# Reading a nanobody interface with a Fido domain protein, swap by swap

An arginine projects from a helix of the target, offering a positive charge and hydrogen bond donors beside a patch of alanines and leucines. The target is a Fido domain-containing protein from the Terrabacteria group, and the binder is a nanobody.

Target sequence: MIVYLDEDDLVAAATAFLGHPPAVRDFGLLSSALARPAASMYGVEAYPALDEKAAALLLSVTKNHALIDGNKRLGWVAVRLFYALNGVRLVMPQDTAYALVVGVAAGEIDDVETVARRLAEHVVRRES

Starting nanobody: QVQLQESGGGLVQAGGSLRLSCAASGFTSSYTFFGWYRQAPGKEREFVAAIFGRVPKNYADSVKGRFTISRDNAKNTVYLQMNSLKPEDTAVYYCAAEDLGGPDDKDYWGQGTQVTVSS

In silico complex, binder last:
């Protein structure tokens, strides 16, 4: 069963890297981003694979701009946390991660399938 | 920087209990992910439990209802309370962490502690 992040998780993650509670511009946008990985229609999930759920999370958190500051970093940290809570390790080099997040934020990488494939290249699902 | 030290492993009879500890140091934030993993001889390392901050988030199905992950409010120590132990719980148990507040996105691992459950 997939463990999804909630609002408290995102606020706590943002607090960790900011060093203080985040300034949330719009909690509705935060809630919307959190709901996207579990999105379904008539019982059919939009993002059935773990990596697709992570990609949807990265795209929505980064682009929804729910925080005054730190949306790109939150998108990345959220994805790391999402994998970790589901027992999976993401071991992506920092420069590679930065390029991915910036590409998402700039609209250069815009689809779940591409982001999911990039993430999957760096996921350790079994023994390390 | 970040260092993890497990303790509390040992030999215990089936049905018994054991509490593992993971002492963590060098973290830059109290909002850190911790997980427990285990590896039995000849098997792949498997996920056991996860906690974020002070909130338990996930357990493997094989341990749900028997194991409890927790974190000390006063110390940077994570625990795994293991009740109703079975021989199939025999493994080396590893504590893992991610420092989400730090400058590096690194996974940290302890050296492991042996748990042996005899029937």

All structures and outcomes here are computed, with each swap's effect inferred from a prediction rather than measured. Numbering runs sequentially along each chain, without an antibody numbering scheme.

That arginine is target R80, which starts out in salt bridges with E98, D105 and D107 of the binder's CDR3 loop. CDR1 and CDR2 lie against helical target residues including A12, A16, L81, A84 and L85, while the framework reaches target G87, R89 and the C-terminal tail. Each round alters the running best, initially this starting nanobody.

## Round 1: G101L

Swapping glycine for leucine at CDR3 position 101 makes predicted binding weaker. The glycine only grazes target A16 and F17, and the variant cannot be placed reliably on the target. Leucine may have the wrong shape for this nonpolar spot in the present loop, but there are no new contacts to check. The starting design remains the running best.

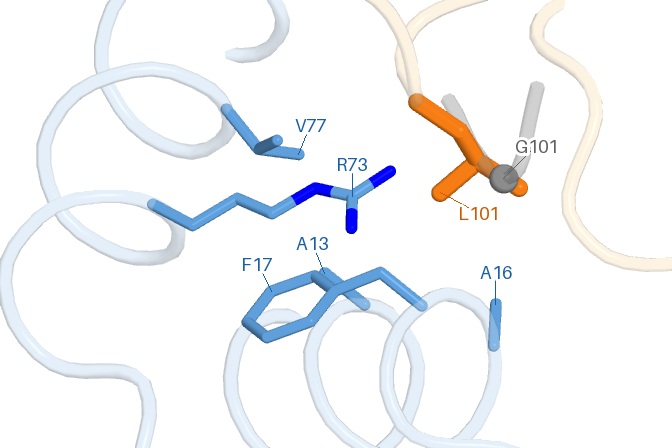
G101L is shown near target A13, A16, F17, R73 and V77, with the old side chain gray, the new one orange and target residues blue. These views use one predicted model apiece and draw its polar contacts as dashes; the text follows the consensus of the predictions, so the two can differ.

## Round 2: Y31V

With Y31V in CDR1, predicted binding is essentially unchanged. Tyrosine rests against target A12 and T15, whereas valine keeps only A12, and binder E44 also loses touch with target E127. The aromatic ring therefore seems dispensable here. The swap is not kept.

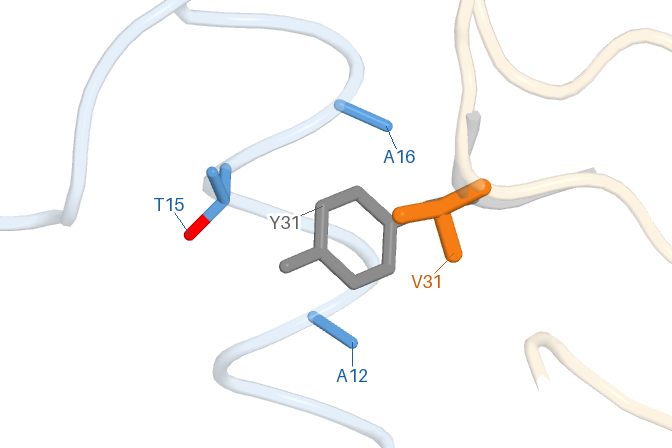
Y31V is shown beside target A12, T15 and A16.

## Round 3: G102S

G102S, in CDR3, gives stronger predicted binding. Glycine hardly meets target R73, while serine makes a hydrogen bond to it through the binder's backbone. Since the hydroxyl is not the partner, serine may help by favoring a suitable loop shape, having less backbone freedom than glycine. This variant becomes the running best.

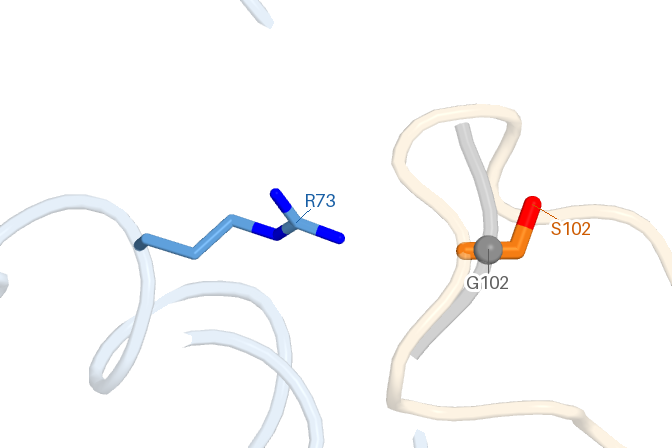
G102S is shown with target R73.

## Round 4: K57L

Predicted binding is far weaker when CDR2 takes K57L. Lysine forms salt bridges with target D6 and D9 and also lies against target L85. Leucine could supply nonpolar contact but cannot pair with the acids, a likely reason that the variant has no dependable binding arrangement. K57 stays.

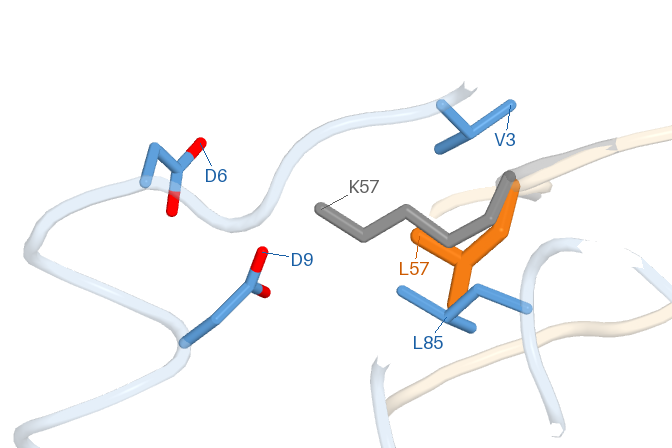
K57L is laid onto the earlier design's pose, near target V3, D6, D9 and L85.

## Round 5: F52W

The CDR2 swap F52W leaves predicted binding much weaker. Phenylalanine sits against target D9, A12 and L81, and with tryptophan the nanobody's placement becomes uncertain. The larger double ring plausibly does not fit among these helical residues. The running best is unchanged.

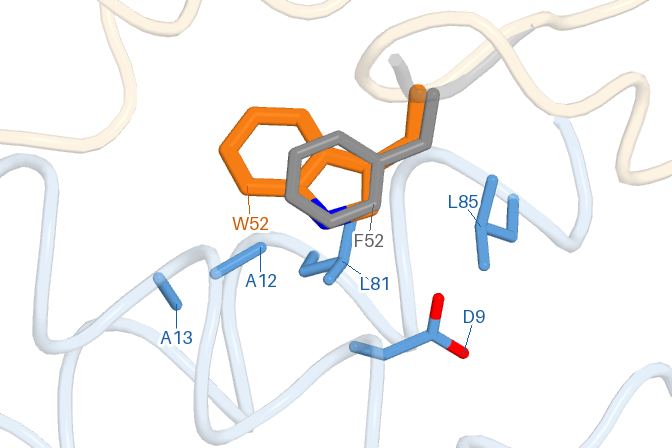
F52W is shown among target D9, A12, A13, L81 and L85.

## Round 6: F33M

F33M in CDR1 sharply weakens predicted binding. The phenylalanine covers target L81, A84 and L85, while the methionine variant yields no trustworthy complex. Both side chains are hydrophobic, which suggests that shape or flexibility matters here too. The swap is dropped.

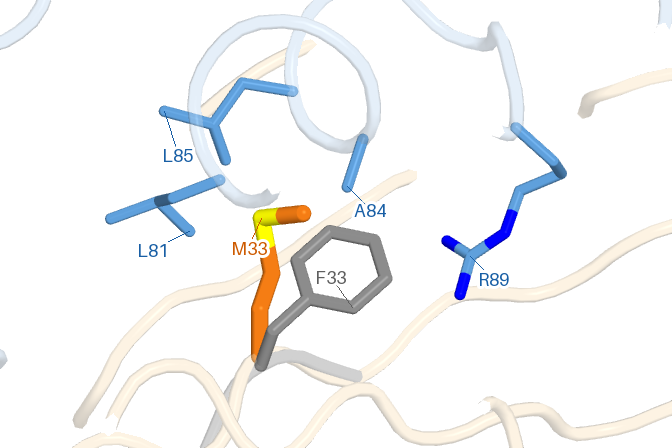
F33M is overlaid on the earlier design's pose, with target L81, A84, L85 and R89.

## Round 7: D105G

After D105G in CDR3, predicted binding is weaker. Aspartate hydrogen bonds to target W76 and holds target R80 through a salt bridge, a backbone hydrogen bond and packing. Glycine retains just a glancing contact with R80. Losing these interactions, perhaps along with loosening the loop, probably explains the decline, and D105 is retained.

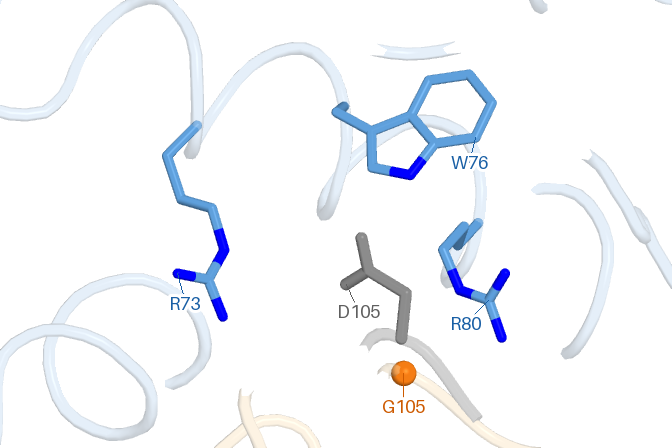
D105G is shown with target R73, W76 and R80.

## Round 8: S29R

Introducing S29R into CDR1 makes predicted binding far weaker. Serine sits against target A16. Arginine makes a hydrogen bond to that residue's backbone but brings its positive charge close to target R73, and binder Y31 loses its contact with target T15. Repulsion and lost packing appear to outweigh the new bond, so a gained contact alone is a poor guide. S29 stays.

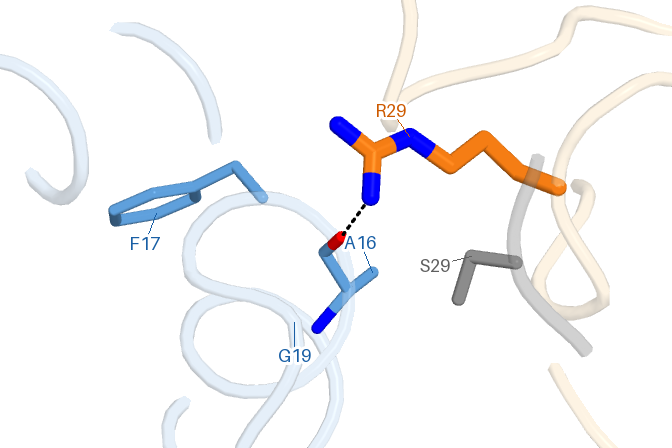
S29R is shown near target A16, F17 and G19.

## Round 9: F33E

With glutamate at CDR1 position 33, predicted binding is much weaker. Phenylalanine's contacts with target L81, A84 and L85 give way to an unresolved interface. Burying a carboxylate on these nonpolar side chains would strip away its water with little compensation, which may be the problem. The running best stands.

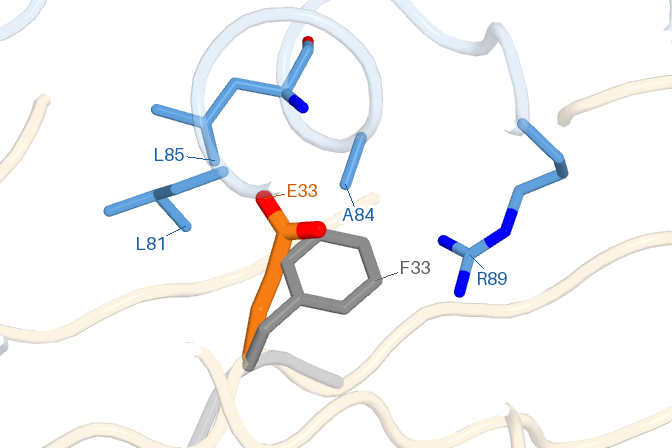
F33E is laid onto the earlier design's pose, beside target L81, A84, L85 and R89.

## Round 10: F52N

Far weaker predicted binding follows F52N in CDR2. The ring that meets target D9, A12 and L81 becomes a short polar amide, and no reliable placement emerges. Taken with F52W, this suggests that the position suits a ring of about phenylalanine's size. The swap is discarded.

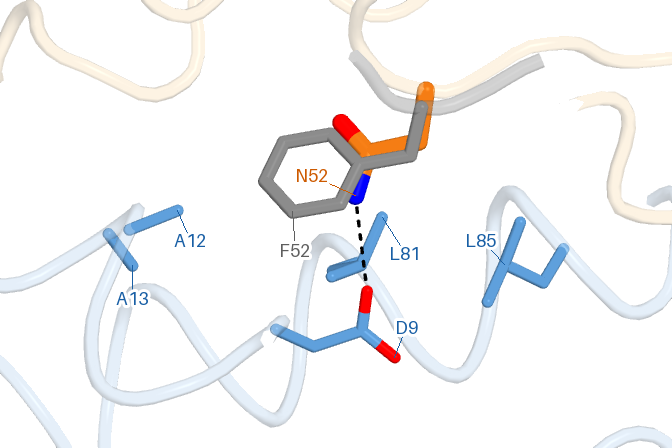
F52N is shown among target D9, A12, A13, L81 and L85.

## Round 11: S102P

S102P in CDR3 greatly weakens predicted binding. Serine's backbone hydrogen bonds to target R73, whereas the proline variant's contacts cannot be read with confidence. Proline restricts backbone angles and lacks an amide hydrogen, so it may exclude a loop shape open to both serine and glycine. S102 is kept.

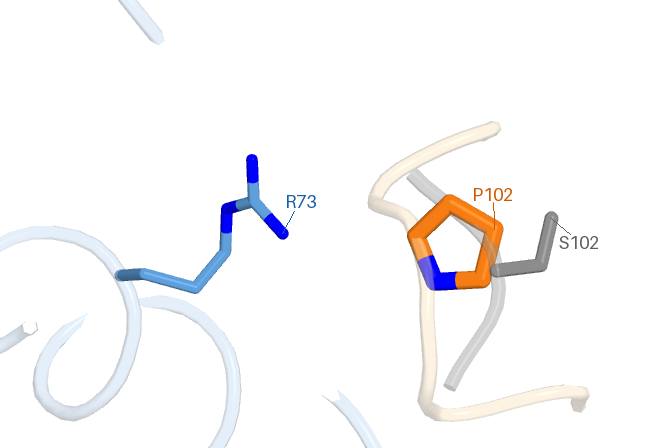
S102P is shown with target R73.

## Round 12: S29E, K57L, P103E and K106W

Combining S29E in CDR1, K57L in CDR2, and P103E and K106W in CDR3 makes predicted binding far weaker. Beforehand, S29 touches target A16, and K57 engages target D6, D9 and L85. P103 merely brushes target R73 and Q94, as K106 does target R80. Afterward, the complex is too uncertain to interpret. K57L is very damaging alone and could account for this, so we learn little about its companions. None is carried forward.

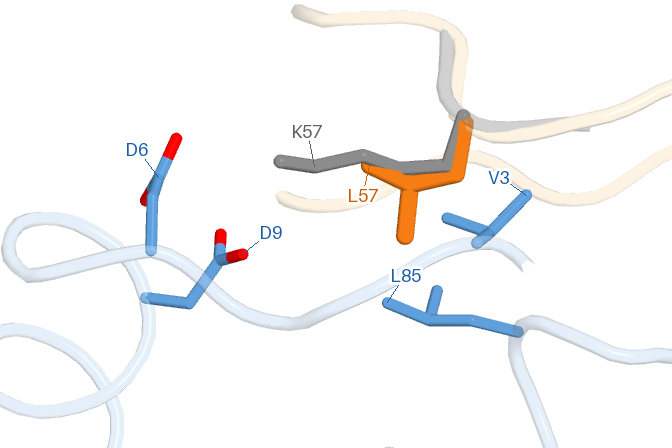
K57L from this variant is overlaid on the earlier design's pose, with target V3, D6, D9 and L85.

## Round 13: F33V

With valine at CDR1 position 33, predicted binding is stronger. Phenylalanine contacts target L81, A84 and L85, yet valine touches only A84, so the contacts alone do not explain the gain. One reading that also fits methionine and glutamate is that the site prefers a nonpolar side chain with little flexibility, and accommodates compact valine more easily than a ring. F33V joins G102S in the running best.

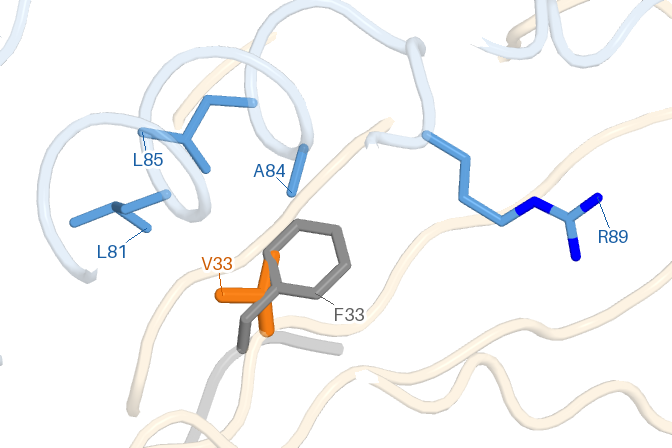
F33V is shown beside target L81, A84, L85 and R89.

## Round 14: A50L

A50L in CDR2 weakens predicted binding. Both side chains rest on target L85, but with leucine the nanobody shifts. Binder V33 gains contact with target L85, and the backbone of binder L100 hydrogen bonds to target R80. Meanwhile, binder Y31 leaves target A12 and T15, and binder R45 leaves target R126. The extra bulk seems to push the nanobody into a less favorable position. Alanine stays.

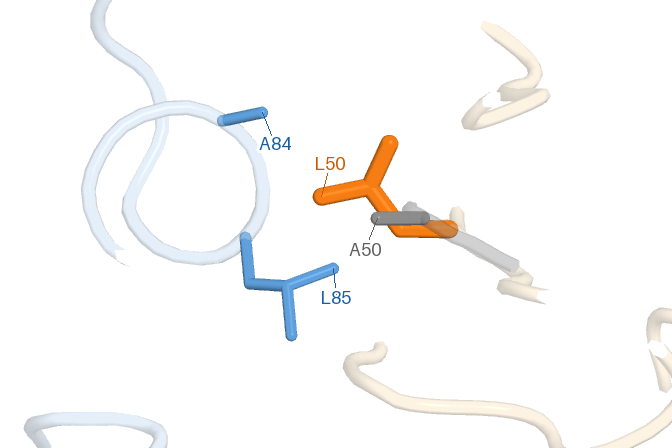
A50L is shown with target A84 and L85.

## Round 15: Y31M, F52Y, L100V and G101I

Together, Y31M in CDR1, F52Y in CDR2, and L100V and G101I in CDR3 make predicted binding far stronger.

Where Y31 lies on target A12, T15 and A16, methionine reaches A12, A13 and L81. At position 52, tyrosine keeps phenylalanine's contacts with target D9 and L81, trades A12 for L85, and adds a hydrogen bond to D9. A ring tipped with a hydroxyl is a natural match for a nonpolar patch bordered by an acid.

In CDR3, L100 touches target A13, V77 and L81, whereas valine sits against R80 and L81 and makes a backbone hydrogen bond to R80. Isoleucine at 101 turns glycine's faint contact with target A16 and F17 into real packing and also covers V77. Elsewhere, binder V33 gains target L85, binder E44 gains target S128, and the backbone of binder A97 bonds to target R126, which binder R45 no longer touches.

The new side chains appear to share out the hydrophobic surface differently, but none can take individual credit. The contrast with G101L could reflect isoleucine's shape or its altered neighbors. All four swaps enter the running best.

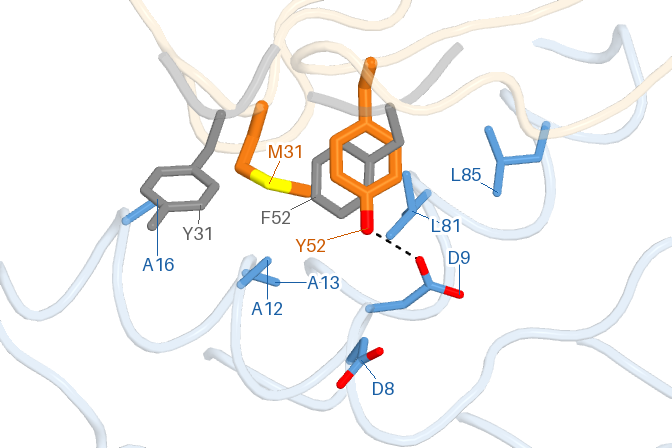
F52Y and Y31M are shown with target D8, D9, A12, A13, A16, L81 and L85.

## Round 16: V33F, Y52K, N58M and E98Y

The set of V33F in CDR1, Y52K and N58M in CDR2, and E98Y in CDR3 gives much weaker predicted binding. Phenylalanine adds target L81 to valine's contacts with A84 and L85. Lysine gives up tyrosine's packing and its bond to target D9, bonding instead to the backbone of target A84. Methionine finds no steady partner, whereas N58 touches target V3 and bonds to the backbone of target L85. Y98 still meets target R80 and R89, but a hydrogen bond and packing replace the R80 salt bridge.

The nanobody also moves. Binder R54 now engages target Y4 and D9, and binder V55 meets target L85, while framework Y37 and E44 lose their contacts with target G87, R126 and S128. Losing well-matched polar interactions is a plausible cause, though the swaps' effects cannot be separated. The running best is unchanged.

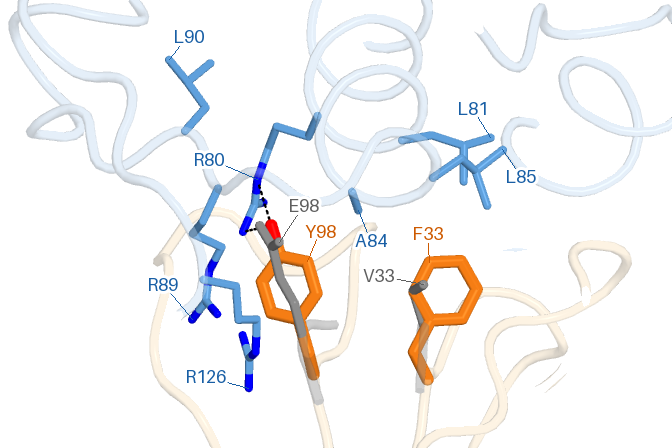
E98Y and V33F are shown with target R80, L81, A84, L85, R89, L90 and R126.

## Round 17: M31L, A97W, D99I and P103D

When M31L in CDR1 accompanies A97W, D99I and P103D in CDR3, predicted binding is far weaker. Leucine keeps target A12 and A13 but exchanges L81 for A16. Positions 97 and 99 lose their backbone hydrogen bonds to target R126 and R80, respectively, and scarcely reach those residues. D103 packs against and bonds to target Q94, which proline only skims.

Elsewhere, binder Y52 bonds to the backbone of target D9 in place of its side chain, binder K57 gains a salt bridge with target D6, and binder Y37 loses target G87. The bulky CDR3 replacements may disturb the backbone that meets the arginines, although no swap is tested alone. All are set aside.

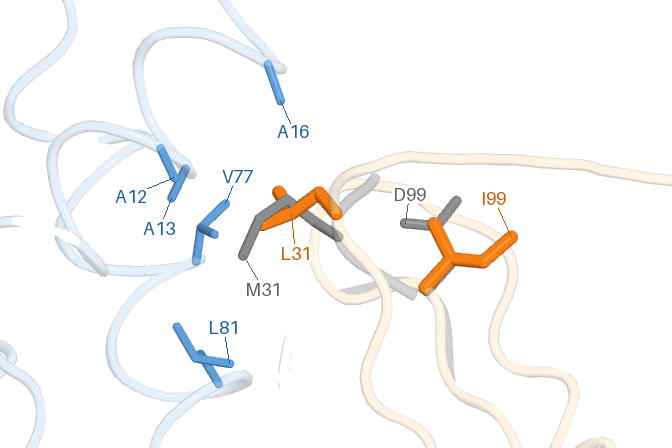
M31L and D99I are shown with target A12, A13, A16, V77 and L81.

## Round 18: V100Y

Predicted binding becomes much weaker with V100Y in CDR3. Valine nestles against target R80 and L81, with its backbone bonded to R80, while the tyrosine variant has no convincing placement. Since both leucine and valine are accommodated here, the ring is probably too bulky. V100 stays.

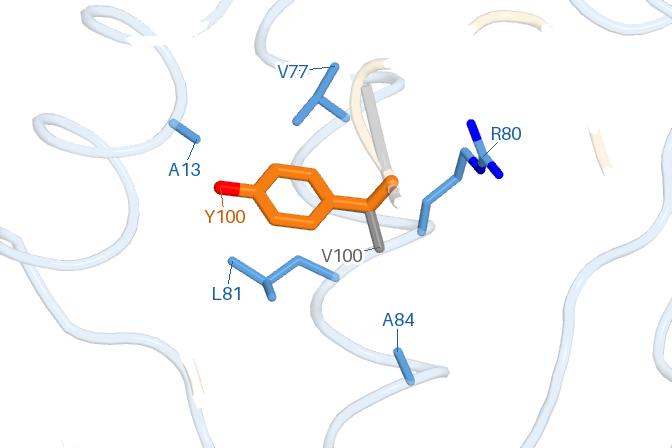
V100Y is shown among target A13, V77, R80, L81 and A84.

## The final design

The overall best is the round 15 design, carrying Y31M, F33V, F52Y, L100V, G101I and G102S. Its predicted binding is far stronger than the starting nanobody's, and its interface is modelled with confidence.

Final nanobody: QVQLQESGGGLVQAGGSLRLSCAASGFTSSMTVFGWYRQAPGKEREFVAAIYGRVPKNYADSVKGRFTISRDNAKNTVYLQMNSLKPEDTAVYYCAAEDVISPDDKDYWGQGTQVTVSS

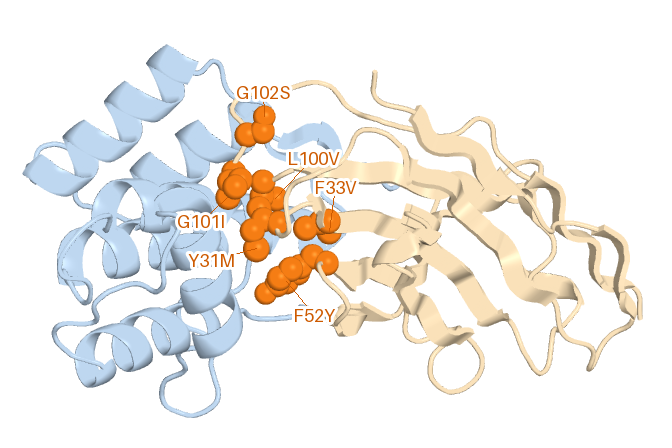
The whole final complex is shown with the target pale blue, the binder pale orange and side chains that differ from the start as orange spheres.

## What this target wants from a binder

The predictions favor closely fitted nonpolar side chains over the target's helices. Valine suits binder position 33, against target A84 and L85, and alanine suits position 50. Binder M31, Y52, V100 and I101 are favored as a group, covering target A12, A13, A16, F17, V77 and L81. Position 52 appears to need a single aromatic ring, with tyrosine also able to bond to target D9.

Around that patch, the modelled interface relies on polar partners. Binder K57 pairs with target D9, binder N58 bonds to the backbone of target L85, and the binder's acidic E98 and D107 pair with target R80 and R126, respectively. The CDR3 backbone bonds to target R80 from positions 99, 100 and 102, to target R89 from 105 and 106, and to target R126 from 97. Serine at 102 and aspartate at 105 each fare better than glycine, although their partners differ in the final complex. The framework adds packing along the target's tail.

The predictions argue against replacing the lysine at 57 with leucine, placing arginine at 29 near target R73, or putting proline at 102. They also disfavor methionine or glutamate at 33, asparagine at 52, leucine introduced alone at 101, and oversized side chains at 50, 52 or 100. On this surface, added hydrophobicity is expected to help only where the shape fits.